The target was an S-layer family protein from Thermosediminibacter litoriperuensis.

Target sequence: MGVSRQEMAAVLVRAMNLEKEAALMSDSEVESLLAFKDESEIEPWAMKYVAAAVKYGLIKGNPDGTFGSKDFTRRDQAAAVIFRLLKQKRRV

Starting minibinder sequence: SNAFGFKILEEMLKQVIKKIKKIKKLLKAGDKDEKKYNKIFKKMMKVFNKAAEKLKNEPKFKEVVDMFKEEAKIAFKELMEEIKAAQ

Predicted starting complex, target first:
């Protein structure tokens, strides 16, 4: 059993010290950031973590418009995190 | 739940992010001294190795550490090739 994508989002937000920013997001901002076909599968505890992870470029939705919150994190997803952190131009 | 595994993973990623920020600072400065980048990357590998050791009895979390470690090696190799090409 692996680490799910919503669990990975939470770990990344915590590792980036973005928990305060996540907690301060309005419900409307969270709703706009979580505009995935499968947003209802994101557990309530994870919603602000996933939204913050998307907002700050730590994780992306899938090409088919889903997030896949319960799927396990794959190698290509881990690669994308490392590449985005290295190539990110904004201060984080 | 597995609070220990998530704690070690979070601590590892905090340290990896610190190393990435140092690499980005060198890139922003236009620093082309490969020895400086290699030194930071060597420290990053130590971070992954320490986390993997702490998680030796937590295979699902150790697998995640090993995935990050391998992908960081690939990304770093590509970065060094770009720095050499800009010389």
């Amino acid at each position: 059993m692996g680490v799910s994508r919503q669990e990975m989002a939470a770990v990344l937000v915590r590792a980036m010290n973005l928990e305060k920013e996540a907690a301060l997001m309005s419900d409307s901002e969270v709703e706009s950031l979580l505009a995935f076909k499968d947003e209802s599968e994101i557990e309530p505890w994870a919603m602000k973590y996933v939204a913050a992870a998307v907002k700050y470029g730590l994780i992306k939705g899938n090409p088919d418009g889903t997030f896949g919150s319960k799927d396990f994190t794959r190698r290509d997803q881990a690669a994308a995190v490392i590449f985005r952190l290295l190539k990110q131009k904004r201060r984080v | 739940s597995n609070a220990f595994g998530f704690k070690i993973l979070e601590e590892m990623l905090k340290q990896v992010i610190k190393k990435i920020k140092k690499i980005k600072k060198l890139l922003k400065a236009g620093d082309k001294d490969e020895k400086k980048y290699n030194k930071i990357f060597k420290k990053m590998m130590k971070v992954f190795n320490k986390a993997a050791e702490k998680l030796k009895n937590e295979p699902k979390f150790k697998e995640v550490v090993d995935m990050f470690k391998e992908e960081a090696k690939i990304a770093f190799k590509e970065l060094m090739e770009e720095i050499k090409a800009a010389q």

All the structures and effects described here are model predictions, untested by experiment.

We begin with E70L, in the binder's third helix: relative to the starting design, our first reference, predicted binding persisted essentially unchanged. The glutamate had only grazed the target's R75, whereas the leucine rested against it. Trading a possible charge attraction for a nonpolar contact apparently came out even, and the reference stayed.

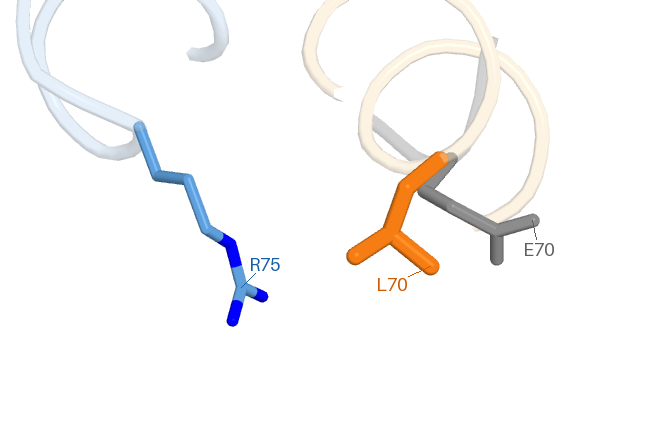
Close-up of E70L with the target's R75, showing the old side chain in gray, the new one in orange and target residues in blue. Throughout, dashed lines are the polar contacts of just the one model drawn; only those that persist from model to model count as bonds in the text.

The binder was next altered by F61N and A72L, both in helix 3, and its predicted grip was greatly loosened. F61 had lain against the target's V3, and A72 had just brushed the target's I82. The mutant could not be placed on the target with confidence, so its contacts are unknown. Losing an aromatic contact or crowding a small site could each be responsible. Neither mutation was kept.

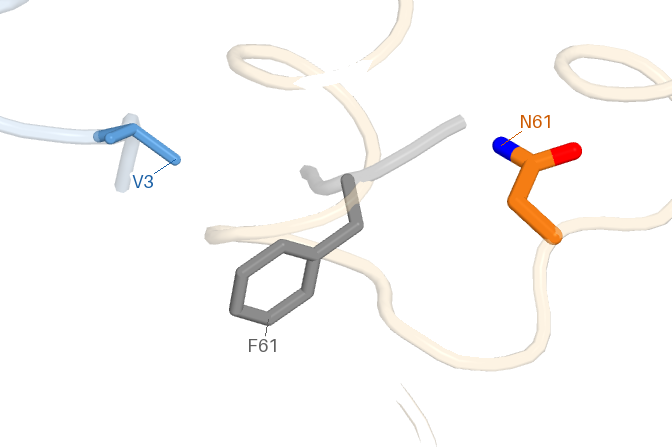
F61N near the target's V3, with the mutant laid onto the earlier design's pose.

The L27R mutant's affinity was estimated to be close to that of the reference. Neither leucine nor arginine at this helix 1 position made lasting contact with the target, which probably explains the indifference. Elsewhere, the binder's K60 gained a hydrogen bond to the backbone of the target's G2, but the reference stood.

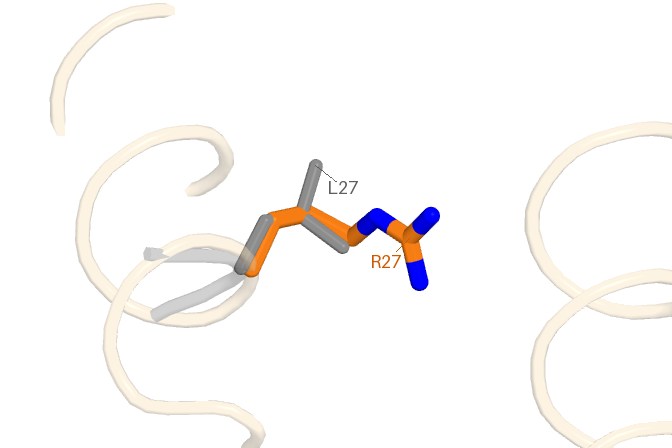
Close-up of L27R, with no target residue near enough to be drawn.

Our calculations indicated that I20M, in helix 1, was about neutral toward complex formation. Isoleucine had sat against the target's L85 and L86, and the longer methionine also reached I82. Meanwhile, the binder's K21 and K24 lost hydrogen bonds to the backbone of the target's V92 and L85, respectively, perhaps offsetting the wider hydrophobic contact. I20 stayed.

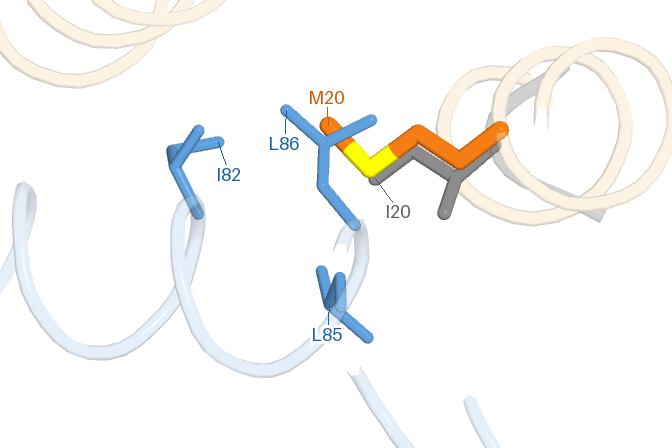
I20M with the target's I82, L85 and L86.

With A75S, in helix 3, predicted binding again held about level. The alanine had nestled against the target's F83, while serine only skimmed I82, F83 and L86, and the binder's K21 lost its hydrogen bond to the target's V92. A hydroxyl offers little to such nonpolar neighbors, but the position seemed tolerant. The mutation was not retained.

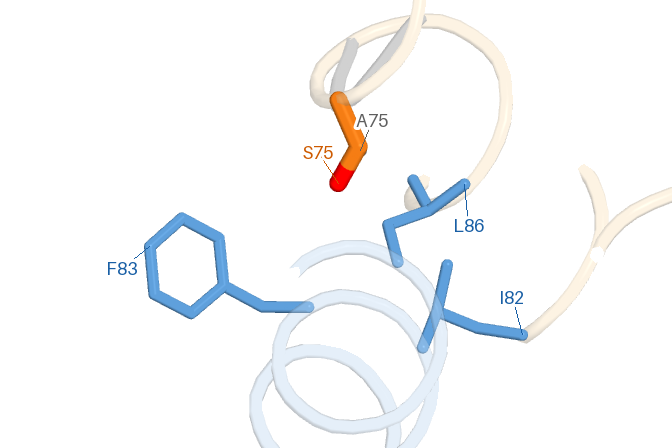
A75S beside the target's I82, F83 and L86.

The binder was then altered by K24A, in helix 1, and its modelled grip was tightened. The lysine had hydrogen-bonded to the backbone of the target's L85 and Q88 and leaned on L86, whereas alanine made only glancing contact with L85 and L86. The binder's I23 now met L86, although its E10 lost a salt bridge to the target's R14. Why would giving up bonds help? Possibly a long, positive side chain was costly near the target's lysine- and arginine-rich tail, and removing it let the helix settle. This mutant became the reference.

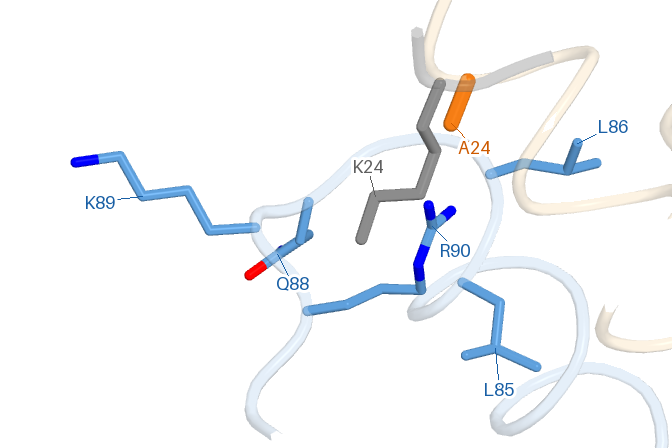
K24A with the target's L85, L86, Q88, K89 and R90.

The M67E mutant's affinity was estimated to be far lower than that of the new reference. In helix 3, methionine had lain along the target's R74 and R75. Glutamate might seem a natural partner for two arginines, yet it formed no salt bridge and only grazed them and T73. New contacts from the binder's A24 to the target's K89, and from its E71 to the target's R75, did not compensate. Methionine probably suited the arginines' hydrocarbon stems, and it stayed.

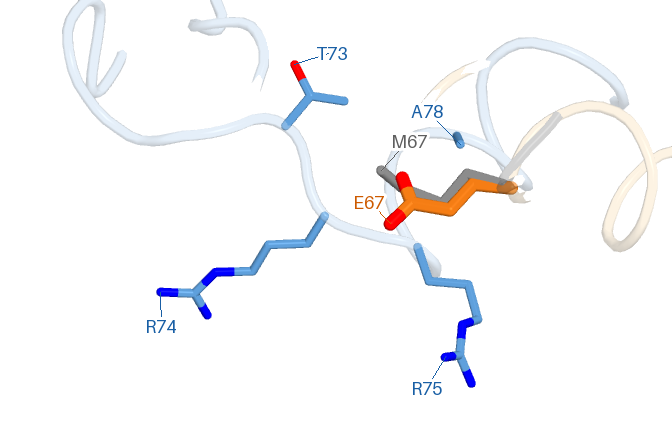
M67E with the target's T73, R74, R75 and A78.

Our calculations indicated that E10D and M67W together strongly disfavored complex formation. In helix 1, E10 had rested against the target's R14, and aspartate formed a salt bridge with it. Tryptophan kept methionine's contacts with the target's R74 and R75 and added T73, while the binder's I23 lost touch with the target's L86. These contacts hardly explain so large a drop. The bulky ring may have shifted the binder, but neither mutation was tested alone, and both were dropped.

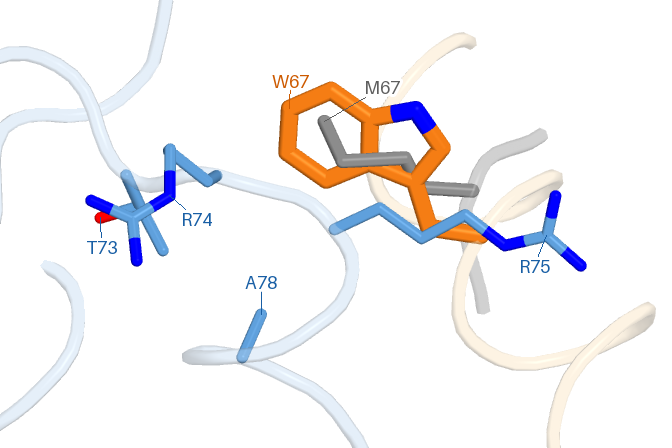
M67W with the target's T73, R74, R75 and A78.

With A72K, in helix 3, predicted binding deteriorated sharply. Lysine pressed against the target's I82, which alanine had scarcely reached. The binder's E10 regained its salt bridge to the target's R14, and its L27 and E82 met the target's R90, the latter through a salt bridge. But the binder's I20, I23 and F68 lost contact with the target's L85, L86 and V81, respectively. A larger side chain here may pry the hydrophobic surfaces apart, which would also fit the earlier mutant containing A72L. Alanine stayed.

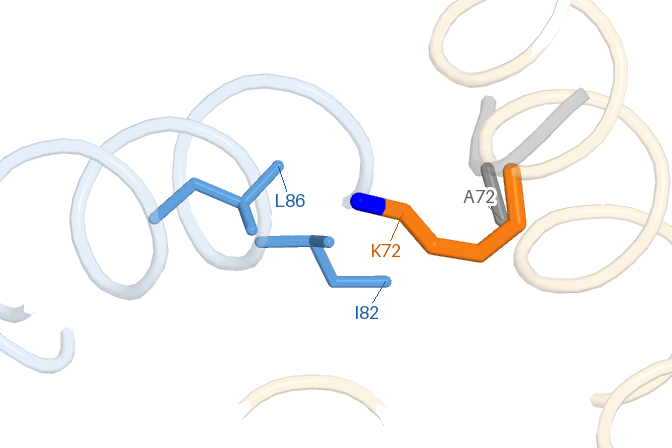
A72K with the target's I82 and L86.

The binder was next altered by K32Y, in a loop, and A52E, in helix 2, and its predicted grip was loosened. Neither position had sustained contact with the target before or after, so the contacts offer no explanation. An effect on the binder's own fold or charge is conceivable. The pair was set aside.

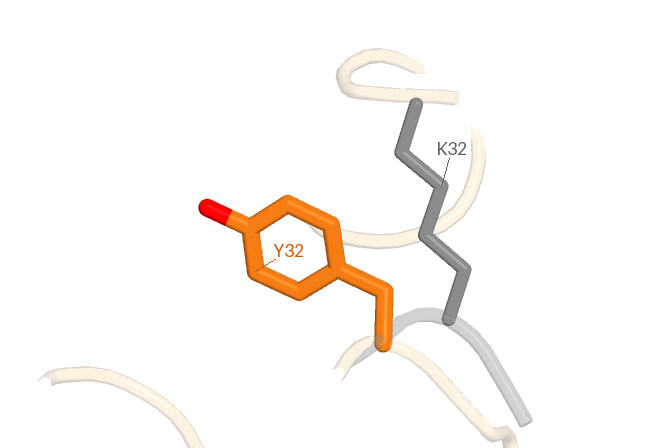
Close-up of K32Y, with no target residue within drawing range.

The K60R mutant's affinity was estimated to be higher than that of the reference. This helix 3 lysine had lain against G2 and V3 in the target's N-terminal loop. Arginine stayed against G2, hydrogen-bonded to its backbone and formed a salt bridge with the target's E7. Its broad guanidinium group can serve two partners at once, which likely explains the gain. The binder's P59 and E71 also gained contacts with the target's M1 and R75, while its F6 left the target's V3. The reference now carried K24A and K60R.

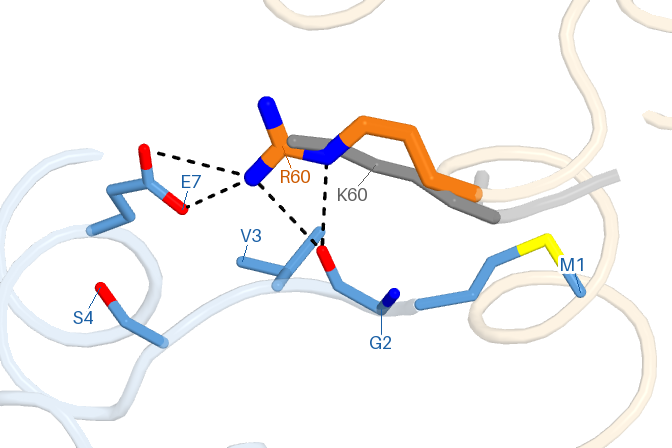
K60R with the target's M1, G2, V3, S4 and E7.

Our calculations indicated that I17M, in helix 1, strongly disfavored complex formation. Isoleucine had fitted against the target's A15 and M16; methionine kept M16 but exchanged A15 for L85. The binder's L9 came off the target's V11, while its L27 and K28 reached the target's R90 and V92. This suggests that the helix shifted once the compact, branched side chain was gone. I17 stayed.

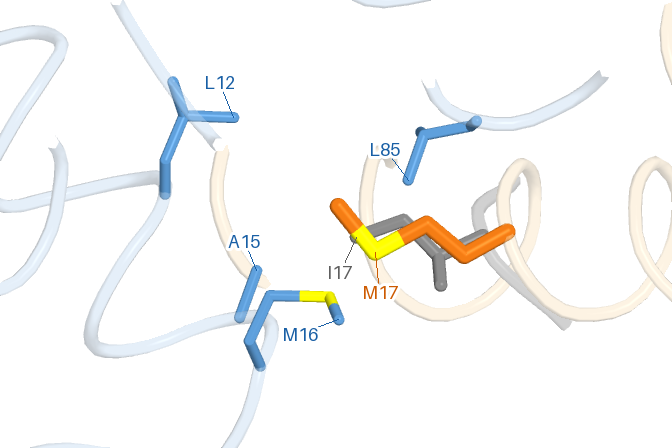
I17M with the target's L12, A15, M16 and L85.

With L9S, also in helix 1, predicted binding fell steeply. Leucine had covered the target's V11, which the small, polar serine could only brush. New contacts from the binder's V64 and A75 to the target's M8 and F83 did not make up for it. Leucine probably helped shield the hydrophobic interface, and may have supported the binder's own helix too. It was retained.

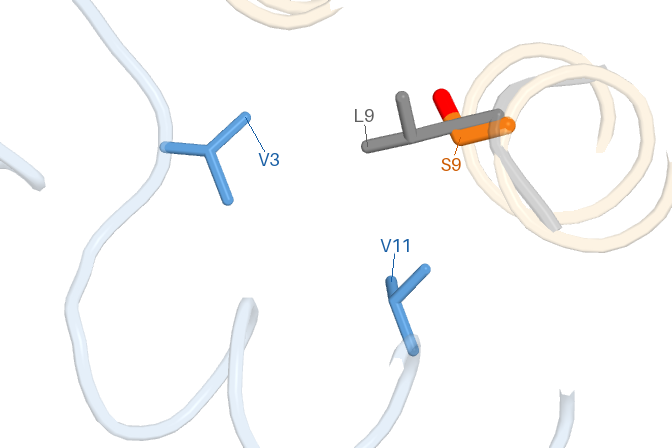
L9S with the target's V3 and V11.

The binder was then altered by K28T, late in helix 1, and its modelled grip remained much as it was. Lysine had made fleeting contact with the target's R90, and threonine did the same with K89 and R90. Removing a positive charge this peripheral seemed to matter little, and the reference stood.

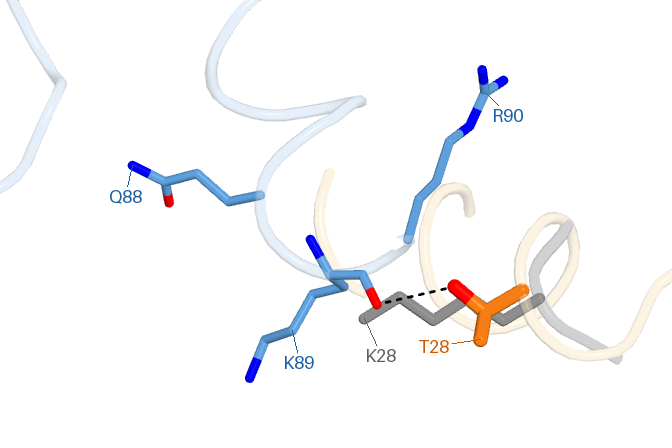
K28T with the target's Q88, K89 and R90.

The affinity of the mutant combining I20L and E71A was estimated to be higher than that of the reference. In helix 1, leucine kept isoleucine's contacts with the target's L85 and L86 and added I82. In helix 3, alanine kept glutamate's contact with the target's A79 but gave up its contact and salt bridge with R75. The binder's L13 replaced F6 and L9 against the target's V11, while its F6 and V64 gained the target's V3 and G2. The helices may have seated better, but neither mutation can take the credit alone; recall that I20M also reached I82, without benefit. Both entered the reference.

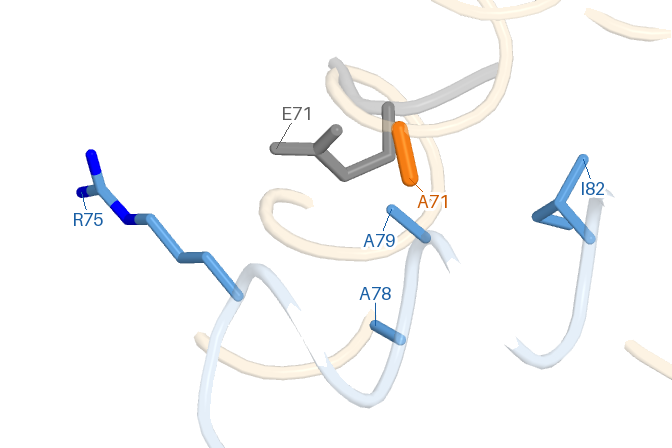
E71A with the target's R75, A78, A79 and I82.

Our calculations indicated that A75R, in helix 3, was roughly neutral toward complex formation. Alanine had only skimmed the target's I82 and L86, while arginine lay against both, presumably through its hydrocarbon stem. The binder's L9 and I17 gained contacts with the target's V11 and L85, but its F6 and V64 lost V3 and G2. As with serine, the position appeared permissive, and the reference stayed.

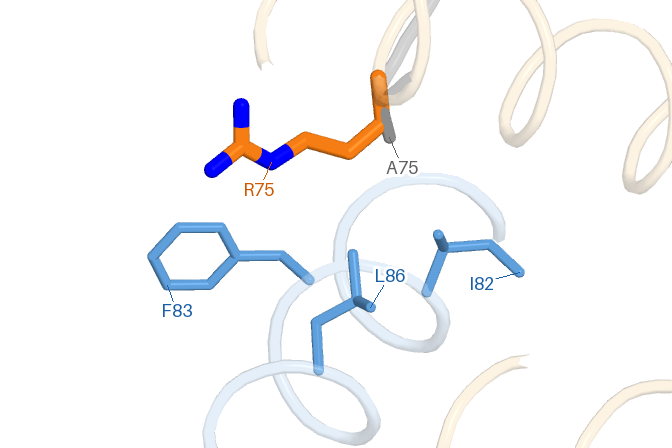
A75R with the target's I82, F83 and L86.

The best design overall therefore carried I20L, K24A, K60R and E71A. It was predicted to bind far better than the starting design, with a confidently modelled interface.

Final sequence: SNAFGFKILEEMLKQVIKKLKKIAKLLKAGDKDEKKYNKIFKKMMKVFNKAAEKLKNEPRFKEVVDMFKEAAKIAFKELMEEIKAAQ

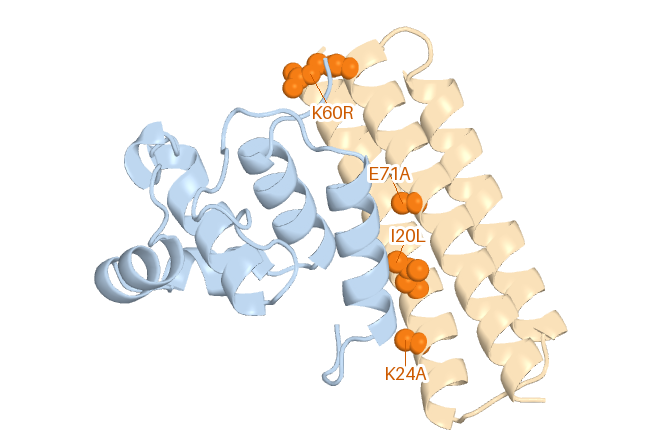
The whole final complex, with the target in pale blue, the binder in pale orange and side chains that differ from the start as orange spheres.

So what did this target want? The predictions favored a largely hydrophobic face built from the binder's first and third helices. On helix 1, that meant branched I17 against the target's A15 and M16, L20 against I82, L85 and L86, and I23 and a small A24 beside L86. They also favored leucine over serine at binder position 9, even though L13 ultimately made the contact with the target's V11. On helix 3, they favored flexible, nonpolar M67 along the target's T73, R74, R75 and A78, and alanine at 72. Alanine at 71, against the target's A79, was favored in company with L20.

The binder's F68 lay against the target's M8, A78, V81 and I82, and its F6, F61 and V64 gathered around the target's V3, although none was tested individually. Among charged contacts, the predictions favored arginine at binder position 60, engaging the target's E7 and G2 backbone. The binder's E10 also paired with the target's R14.

The predictions argued against methionine at binder position 17, serine at 9, glutamate at 67 and lysine at 72, and more tentatively against bulk at 67 or 72. Binder positions 27, 28, 70 and 75 tolerated what was tried. Overall, the predictions favored preserving a snug hydrophobic fit over collecting polar bonds at its expense.